# Helical minibinder against an ArsR-type domain: stepwise mutations and predicted effects

## Target and site

The target is an HTH arsR-type domain-containing protein from Planctomycetota; the sequence shown may be one domain of it. ArsR-type proteins are typically transcriptional regulators that bind DNA through a winged helix-turn-helix fold.

Target sequence: MVDSVGLFRALADETRLRILHLLCRRELCVCQIVDVLGMGQSKVSRHLGHLRHAGLVRDRREGLWIYYSLAQPSGSLHQTLAEWLKHAADEIPWATADLEALEAVAECGALCPQHVPAKESARGEGASVAGP

The binder is a 71-residue minibinder made of two helices joined by an acidic loop.

Starting binder sequence: DDEELIYLLEILQELLEIMAKMMAEFFKRRSKSDDDDDDDDDDDDDSAEFVLQLFYHLYMFIYKRIIKILA

This is the structural model for those sequences.
Amino acid sequence: MVDSVGLFRALADETRLRILHLLCRRELCVCQIVDVLGMGQSKVSRHLGHLRHAGLVRDRREGLWIYYSLAQPSGSLHQTLAEWLKHAADEIPWATADLEALEAVAECGALCPQHVPAKESARGEGASVAGP
Amino acid sequence: DDEELIYLLEILQELLEIMAKMMAEFFKRRSKSDDDDDDDDDDDDDSAEFVLQLFYHLYMFIYKRIIKILA
Repeated sequence: MVDSVGLFRALADETRLRILHLLCRRELCVCQIVDVLGMGQSKVSRHLGHLRHAGLVRDRREGLWIYYSLAQPSGSLHQTLAEWLKHAADEIPWATADLEALEAVAECGALCPQHVPAKESARGEGASVAGP
Repeated sequence: DDEELIYLLEILQELLEIMAKMMAEFFKRRSKSDDDDDDDDDDDDDSAEFVLQLFYHLYMFIYKRIIKILA
């Protein structure tokens, strides 16, 4: 865990701030973040590494996928940053557009296969089940 | 309450200390390096302007809460 200066320094980048703002809303995988931000995957992954090293995000593995979420706040400054991102970040020009893009990405359901169940695959004509 | 006010004042003090440290490091980098040693142009830019803007937003967020308690 880095000190408070290291925590703030990791935030002092527009791309990393945008990533954190999205993660305030929900847990995301790299491909979802890529789609929302419109950036290259290697750039997004590098910034996630910076954030993880600073203790601002955490990852978990589920099958072949890595999901990122906000780390538990490690002190009062970290808690205040999380609250600010959640409530006051609307004053920043990119914040509204990013949330609209996140909504669109979540509705697609095409980004991470684990959210597309296949058990409704046996739908024929006259049957109530949608097929694959 | 007095507990919430003390909490907010302690965060504000920590924020100001971080500000002071980062500005000192900014001036140290200017006097020490040629300022183009890495060329990570798509990476984080520790410009004083972005740092100050971030501090401003956080400072005001805390300050507004303090003012609400004192009102």

The site on the target is formed by two stretches of chain. The first runs from S4 to E14 and offers an oily face (V5, F8, L11), a positive charge (R9) and a short loop (A12, D13). The second is helical, runs from S76 to A88, and adds L77, T80, L81, E83 and W84.

In the starting design, helix 1 of the binder lies along S4, V5, F8, R9, S76, L77 and T80. Helix 2 supplies much of the oily contact: L54 and L58 reach F8 and W84, F50 covers A12, D13 and E14, and F61 sits against T80, E83, W84 and A88. Two salt bridges frame the interface, from the binder's E25 to R9 and from its R65 to E83. The binder's R29 lies near R9, a pairing of like charges.

All structures here are modelled, and every effect on binding is computed, not measured.

## 1. E14F/D46E/F55N

This step combines three mutations. In helix 1, the binder's E14 hydrogen-bonds to S4 and packs against L77. In helix 2, F55 packs against F8, while D46 has no steady contact with the target.

The binder with E14F/D46E/F55N is predicted to be a far weaker hit than the best design so far, which stays unchanged. The model finds no reliable placement for this variant, so its new contacts cannot be read. A polar asparagine facing the oily F8 is one plausible weakness, but the three mutations cannot be told apart.

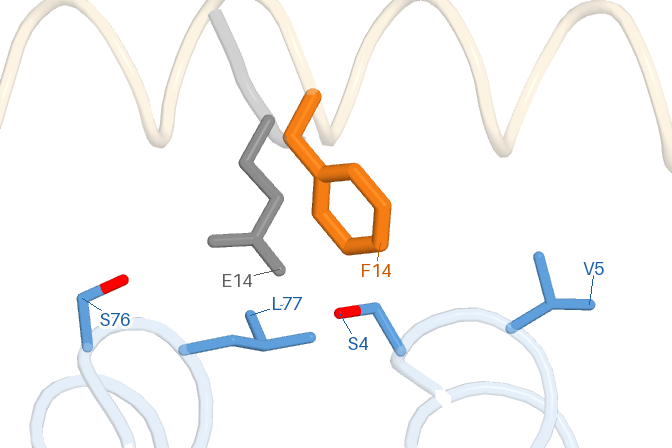
Close-up of E14F, with the old side chain in gray, the new one in orange and target residues S4, V5, S76 and L77 in blue. These views use one predicted model apiece and draw its polar contacts as dashes; some don't hold up in repeat predictions, and the text doesn't count them.

## 2. F55I

The same helix 2 position is changed alone. In the best design so far, F55 packs against the target's F8.

The F55I variant is built from the best design so far and, toward the target, is predicted to be the stronger binder. It becomes the best design so far. I55 still packs against F8. Elsewhere, the binder's E14 gains a hydrogen bond to S76 and V51 gains contact with A12, while M22 loses F8 and F61 loses T80. Isoleucine is smaller than phenylalanine but still oily, so it may fit beside F8 with less crowding.

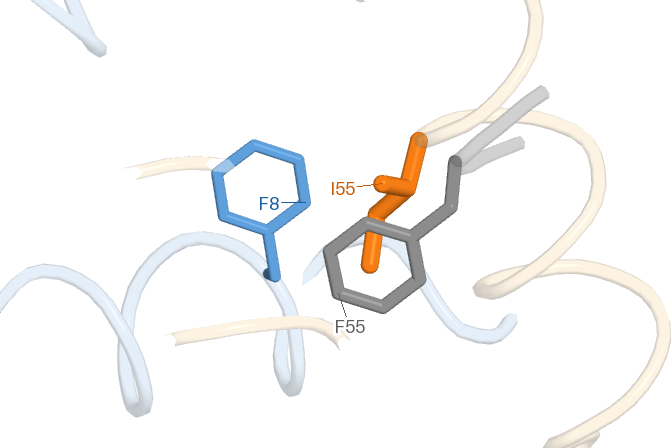
Close-up of F55I beside target residue F8.

## 3. F50Y/L54T

Both mutations fall in helix 2. F50 packs against A12, D13, E14 and L17 of the target; L54, one turn further on, packs against F8, L11 and W84.

With the binder altered by F50Y/L54T, its predicted grip on the target is loosened by a wide margin. The best design so far is kept. Y50 holds on to A12 and E14 but loses D13 and L17, and T54 keeps F8 and L11 but loses W84. L15 gains F8, M22 gains R9 and F61 gains T80, while the binder's E14 loses its bond to S76. Threonine is smaller and more polar than leucine, so it probably fills this oily region poorly, though the share of each mutation is unknown.

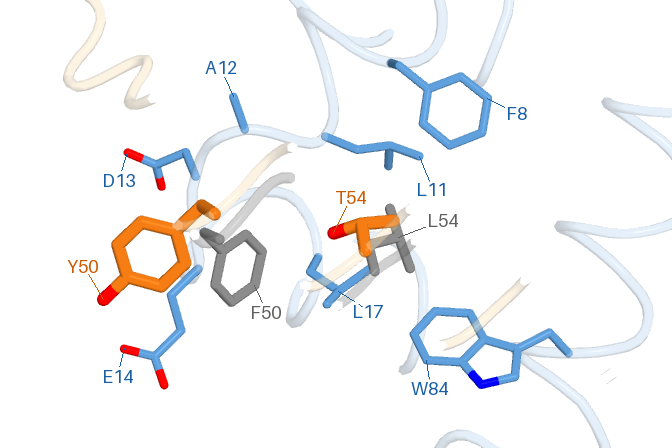
Close-up of F50Y/L54T, with target residues F8, L11, A12, D13, E14, L17 and W84 drawn.

## 4. F27E/F50I

F27, in helix 1, has no steady contact with the target. F50, in helix 2, packs against A12, D13, E14 and L17.

For F27E/F50I, the computed binding call is improved relative to the best design so far, and both mutations are carried forward. E27 still has no steady contact, and I50 keeps A12, D13 and E14 but gives up L17. The contacts do not explain why fewer partners accompany a better prediction, and the two mutations are not separated.

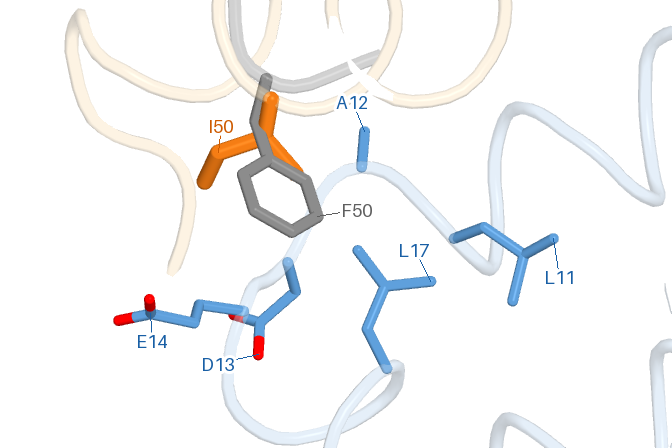
Close-up of F50I, with target residues L11, A12, D13, E14 and L17 drawn.

## 5. D40E

D40 lies in the loop between the helices and has no steady contact with the target. The mutation lengthens the side chain and keeps its negative charge.

In the D40E variant, the bond with the target is predicted to be about as strong as in the best design so far, which stays in place. E40 also makes no steady contact. A like-for-like charge at a position away from the interface would be expected to matter little.

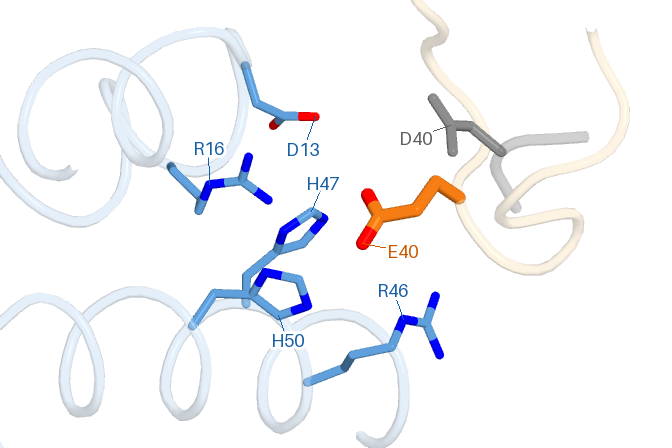
Close-up of D40E, the old binder laid onto the new pose, with target residues D13, R16, R46, H47 and H50 drawn.

## 6. Y7W/E14G

Both mutations are in helix 1. Y7 packs against S76, and the binder's E14 hydrogen-bonds to S76 and packs against L77.

The binder with Y7W/E14G is predicted to be a weaker hit than the best design so far, which is retained. W7 only grazes S76 and Q79, and G14 has little more than a passing touch on L77. Two contacts appear elsewhere: a salt bridge from the binder's D44 to the target's R46, and a hydrogen bond between the backbones of the binder's S47 and the target's A12. Glycine has no side chain with which to replace the lost contacts, a likely part of the decline, but the effect of Y7W is not isolated.

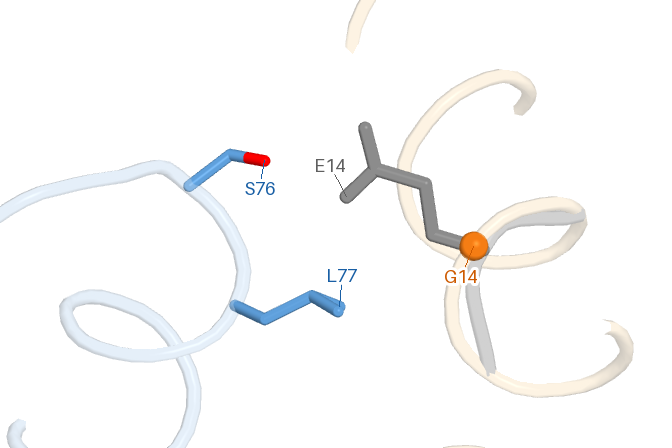
Close-up of E14G, with target residues S76 and L77 drawn.

## 7. Y7F/K21Q

Two helix 1 positions change. Y7 packs against S76, and K21 packs against V5.

The Y7F/K21Q variant is built from the best design so far and, toward the target, is predicted to be the weaker binder. It is not carried forward. F7 still packs against S76 and Q21 against V5. Around them, the binder's E14 exchanges its hydrogen bond to S76 for one to S4, L15 gains F8, L58 gains L81, and V51 loses F8. The mutations remove a hydroxyl and a positive charge, but the contacts do not show which loss matters, if either does.

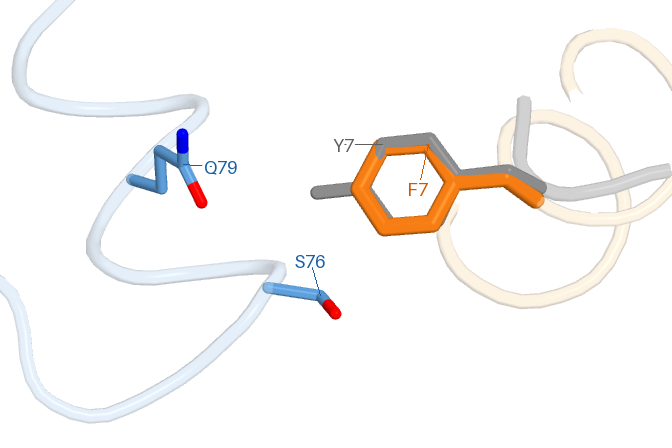
Close-up of Y7F, with target residues S76 and Q79 drawn.

## 8. K21S/D42E/L54W

K21 packs against V5 from helix 1, and D42 sits in the loop without steady contact. L54, in helix 2, packs against F8, L11, L17 and W84.

With the binder altered by K21S/D42E/L54W, its predicted grip on the target is loosened by a wide margin. The best design so far stands. No dependable pose emerges, so the new contacts remain unknown. Tryptophan is much larger than leucine and may not fit among the four residues that L54 touches, but this step does not isolate it.

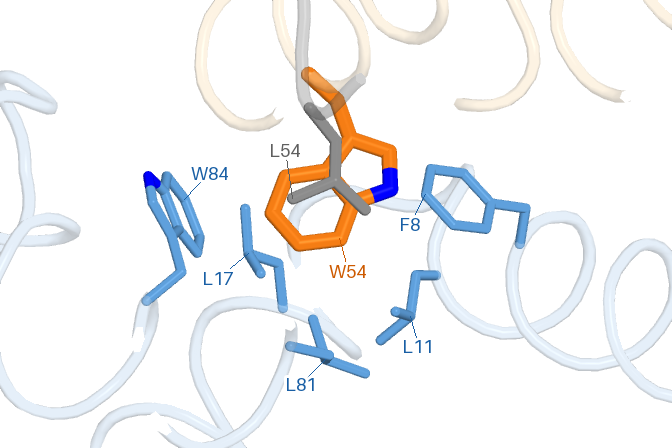
Close-up of L54W, with target residues F8, L11, L17, L81 and W84 drawn.

## 9. S47Y

S47 lies near the start of helix 2, where its side chain hydrogen-bonds to the backbone of A12.

For S47Y, the computed binding call is weakened relative to the best design so far, which does not change. Y47 packs against A12, but the hydrogen bond is gone. F61 gains A88, while V51 loses F8 and H57 loses a hydrogen bond to the target's E91. Tyrosine is far bulkier than serine and may disturb the packing around it.

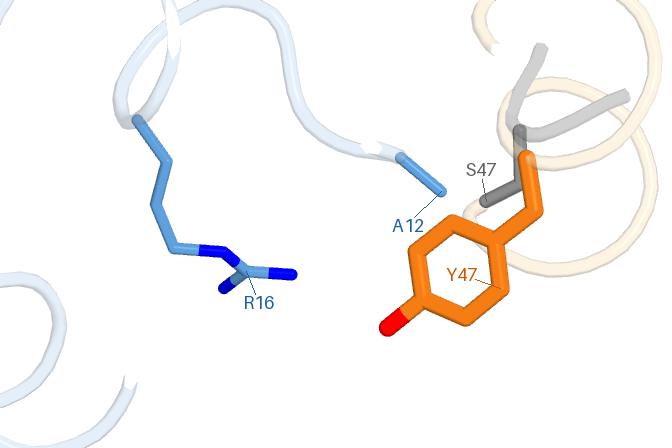
Close-up of S47Y, with target residues A12 and R16 drawn.

## 10. L54Y/I55V

These mutations are neighbors in helix 2. L54 packs against F8, L11, L17 and W84, and I55 packs against F8.

In the L54Y/I55V variant, the bond with the target is predicted to be far weaker than in the best design so far, which is kept. The model again gives no trustworthy placement. Valine is a small change from isoleucine, whereas tyrosine brings a ring and a hydroxyl into an oily setting. That makes L54Y the more likely cause, but the pair alone cannot settle it.

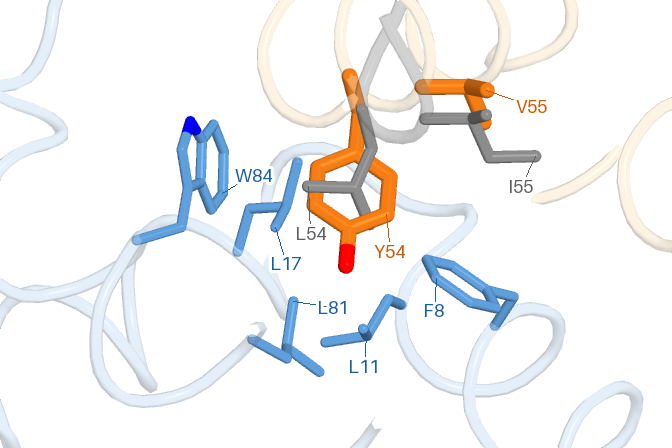
Close-up of L54Y/I55V, with target residues F8, L11, L17, L81 and W84 drawn.

## 11. L54Y

Here L54 changes alone, from the same starting contacts with F8, L11, L17 and W84.

The binder with L54Y is predicted to be a far weaker hit than the best design so far, which remains unchanged. Once more there is no reliable pose to read. This step isolates the mutation: L54Y is enough by itself for a large predicted loss. The larger, more polar side chain is probably a poor substitute for leucine among these oily residues.

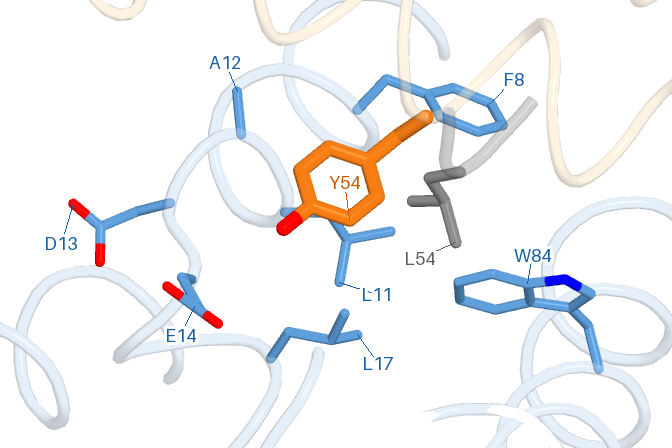
Close-up of L54Y, with target residues F8, L11, A12, D13, E14, L17 and W84 drawn.

## 12. I50R

I50, in helix 2, packs against A12, D13 and E14 of the target. The mutation replaces an oily side chain with a long, positively charged one.

The I50R variant is built from the best design so far and, toward the target, is predicted to be by far the weaker binder. It is set aside. R50 packs against A12 and forms a salt bridge with the target's E14, but loses D13. The binder's own E14 moves its hydrogen bond from S76 to S4, L15 gains F8 and L58 gains L81, while H57 loses E91 and F61 loses H87. The new salt bridge apparently does not make up for losing an oily side chain here.

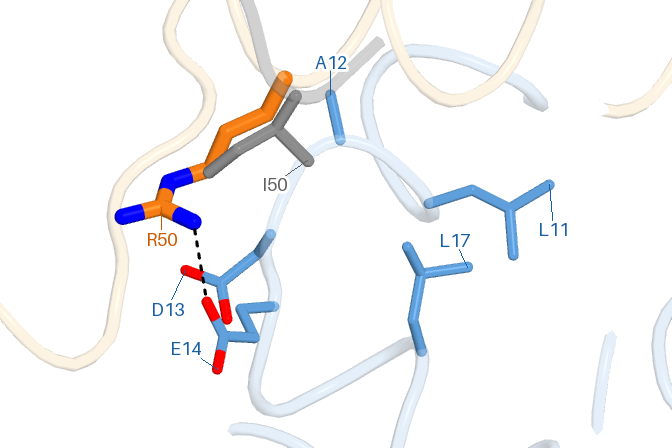
Close-up of I50R, with target residues L11, A12, D13, E14 and L17 drawn.

## 13. I11V/Q13R/I18T

All three mutations are in helix 1. I11 packs against S76, Q13 has no steady contact, and I18 packs against S4, V5, F8 and L77.

With the binder altered by I11V/Q13R/I18T, its predicted grip on the target is kept about as it was. The best design so far does not change. V11 makes only light contact with S76, L77 and T80, R13 touches nothing steadily, and T18 keeps S4, V5 and F8 but loses L77. The binder's E14 gains S4 through a hydrogen bond, L15 gains F8 and M22 gains V5. These gains may offset the weaker contacts, though the step cannot show it.

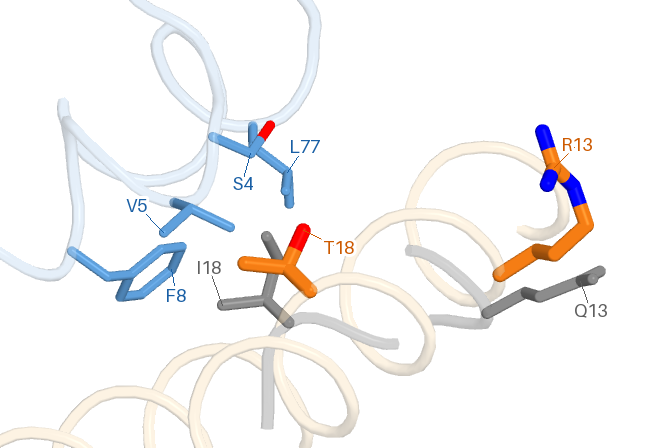
Close-up of I18T/Q13R, with target residues S4, V5, F8 and L77 drawn.

## 14. I18L/S47R/F61W

I18 packs against S4, V5, F8 and L77. In helix 2, the side chain of S47 hydrogen-bonds to the backbone of A12, and F61 packs against E83, W84 and H87.

For I18L/S47R/F61W, the computed binding call is essentially unchanged relative to the best design so far, which is retained. L18 keeps all four partners. R47 packs against A12 without the hydrogen bond, and W61 keeps E83 and W84 but loses H87. M22 gains V5 and L54 gains L81, while Y7 loses S76, H57 loses E91 and L58 loses T80. Two of the swaps preserve character, oily for oily and aromatic for aromatic, which may explain the small net effect.

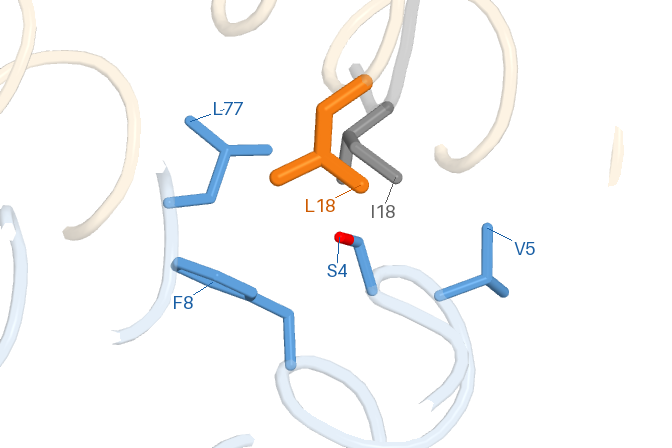
Close-up of I18L, with target residues S4, V5, F8 and L77 drawn.

## 15. K21E

K21, in helix 1, packs against V5. The mutation reverses its charge.

In the K21E variant, the bond with the target is predicted to be weaker than in the best design so far, which stays as it is. E21 still packs against V5. The binder's E14 trades S76 for S4 as its hydrogen-bond partner, L15 gains F8 and F61 gains T80, while I18 loses V5 and V51 loses F8. The charge reversal may be responsible, but no contact at this position shows how.

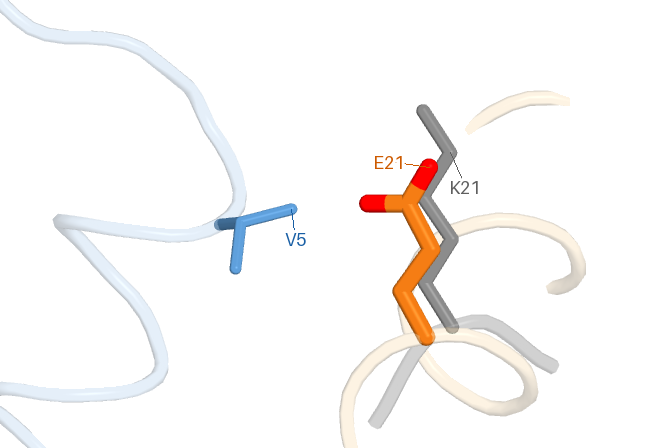
Close-up of K21E beside target residue V5.

## 16. E14M/E25F/D42E

The binder's E14 hydrogen-bonds to S76 and packs against L77. E25, further along helix 1, forms a salt bridge with R9, and D42 in the loop has no steady contact.

The binder with E14M/E25F/D42E is predicted to be a stronger hit than the best design so far, and all three mutations are carried forward. M14 packs against S76 and L77, F25 packs against R9 in place of the salt bridge, and E42 remains without steady contact. M22 also gains V5. An oily methionine may suit L77 better than a charged glutamate does, but the credit cannot be divided among the mutations.

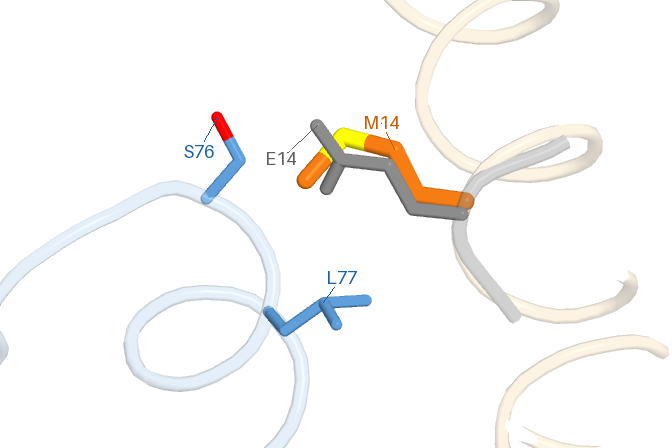
Close-up of E14M, with target residues S76 and L77 drawn.

## 17. I55M

I55, in helix 2, packs against F8. The mutation exchanges a branched oily side chain for a longer, unbranched one.

The I55M variant is built from the best design so far and, toward the target, is predicted to be the weaker binder. The best design so far is kept. M55 still packs against F8, but I18 loses V5. Methionine is more flexible than isoleucine and may settle less firmly against F8.

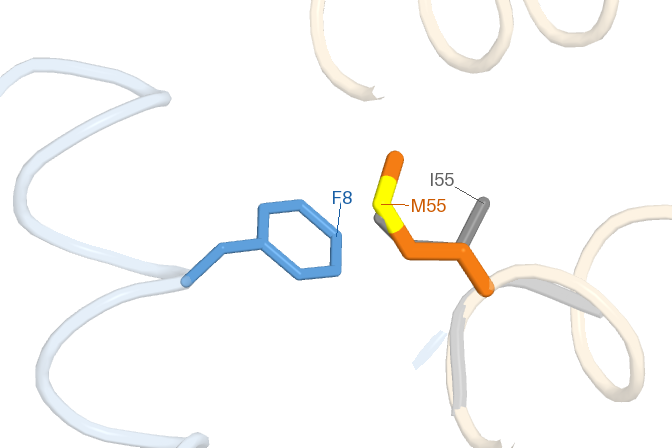
Close-up of I55M beside target residue F8.

## 18. L58W/K64R

L58 packs against F8, T80 and W84 from helix 2. K64, further along the same helix, makes only slight contact with E91.

With the binder altered by L58W/K64R, its predicted grip on the target is loosened by a wide margin, and the best design so far stays in place. W58 packs against F8, L77, L81 and W84 and hydrogen-bonds to T80; R64 has no steady contact. The side chain of Y7 gains hydrogen bonds to the backbone of S76 and to Q79. Against this, I18 loses V5, and M22 loses both F8 and R9. The bulk of tryptophan may push helix 1 out of place, although K64R is not ruled out.

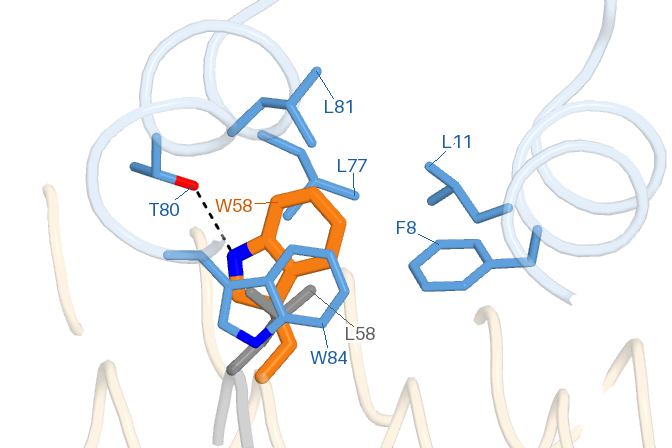
Close-up of L58W, with target residues F8, L11, L77, T80, L81 and W84 drawn.

## 19. I62A

I62, in helix 2, packs against T80. The mutation cuts the side chain back to a single methyl group.

For I62A, the computed binding call is about unchanged relative to the best design so far, which is retained. A62 has no steady contact with the target. The contact between I62 and T80 therefore seems to add little to the prediction, perhaps because L58 also covers T80.

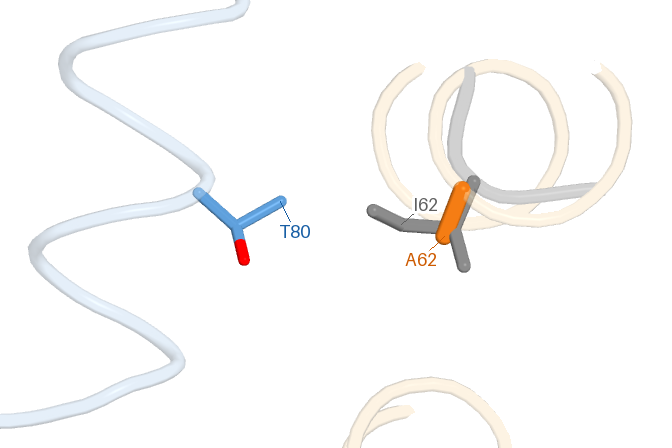
Close-up of I62A beside target residue T80.

## Final design

The overall best is the design reached at step 16. It differs from the start by E14M, E25F, F27E, D42E, F50I and F55I, and is predicted to bind far more strongly than the starting design. Its modelled interface is confident, but whether it binds in reality is unknown.

Final binder sequence: DDEELIYLLEILQMLLEIMAKMMAFFEKRRSKSDDDDDDDDEDDDDSAEIVLQLIYHLYMFIYKRIIKILA

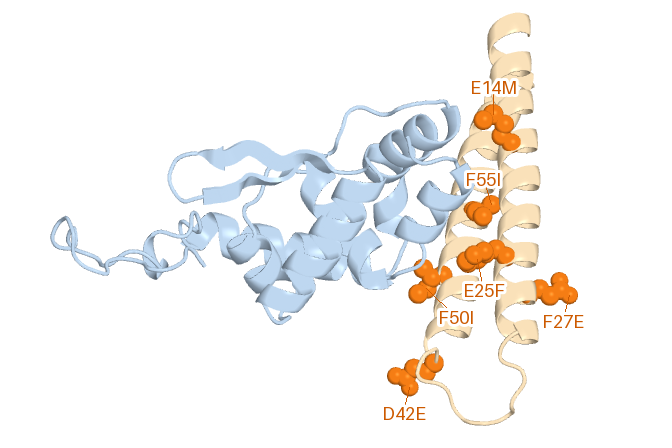
The whole final complex, with the target in pale blue, the binder in pale orange and the side chains that differ from the start as orange spheres.

## What this target wants from a binder

The predictions favor an oily helix 2 laid against F8, L11, L17, L81 and W84 of the target. Position 54 is central and calls for leucine: tyrosine alone brings a large predicted loss, and threonine and tryptophan fare badly in combinations. Position 58 also appears to favor leucine over tryptophan, with the doubt that K64R came along.

Beside F8, position 55 favors isoleucine; phenylalanine and methionine are each predicted to be weaker in single changes. Near A12, D13 and E14, position 50 suits an oily side chain. Arginine is strongly disfavored there despite its salt bridge, while the gain with isoleucine came together with F27E.

On helix 1, methionine at position 14 and phenylalanine at position 25 belong to the best design, facing L77 and R9, but their separate worth is untested. Position 21 favors lysine over glutamate. Position 18 keeps an oily residue against V5 and F8, though threonine was tolerated in a combination.

At position 47, small serine is favored over tyrosine, yet arginine passed within a combination, so the hydrogen bond to A12 may not be essential. Position 61 carries an aromatic side chain against W84, and R65 pairs with E83, a contact no step tests. Positions 40 and 62 look tolerant of the single changes tried.

The main things to avoid are bulky or polar replacements at position 54, a charge at position 50, and the assumption that an added contact means better binding. Several variants gain contacts and are still predicted to be weaker.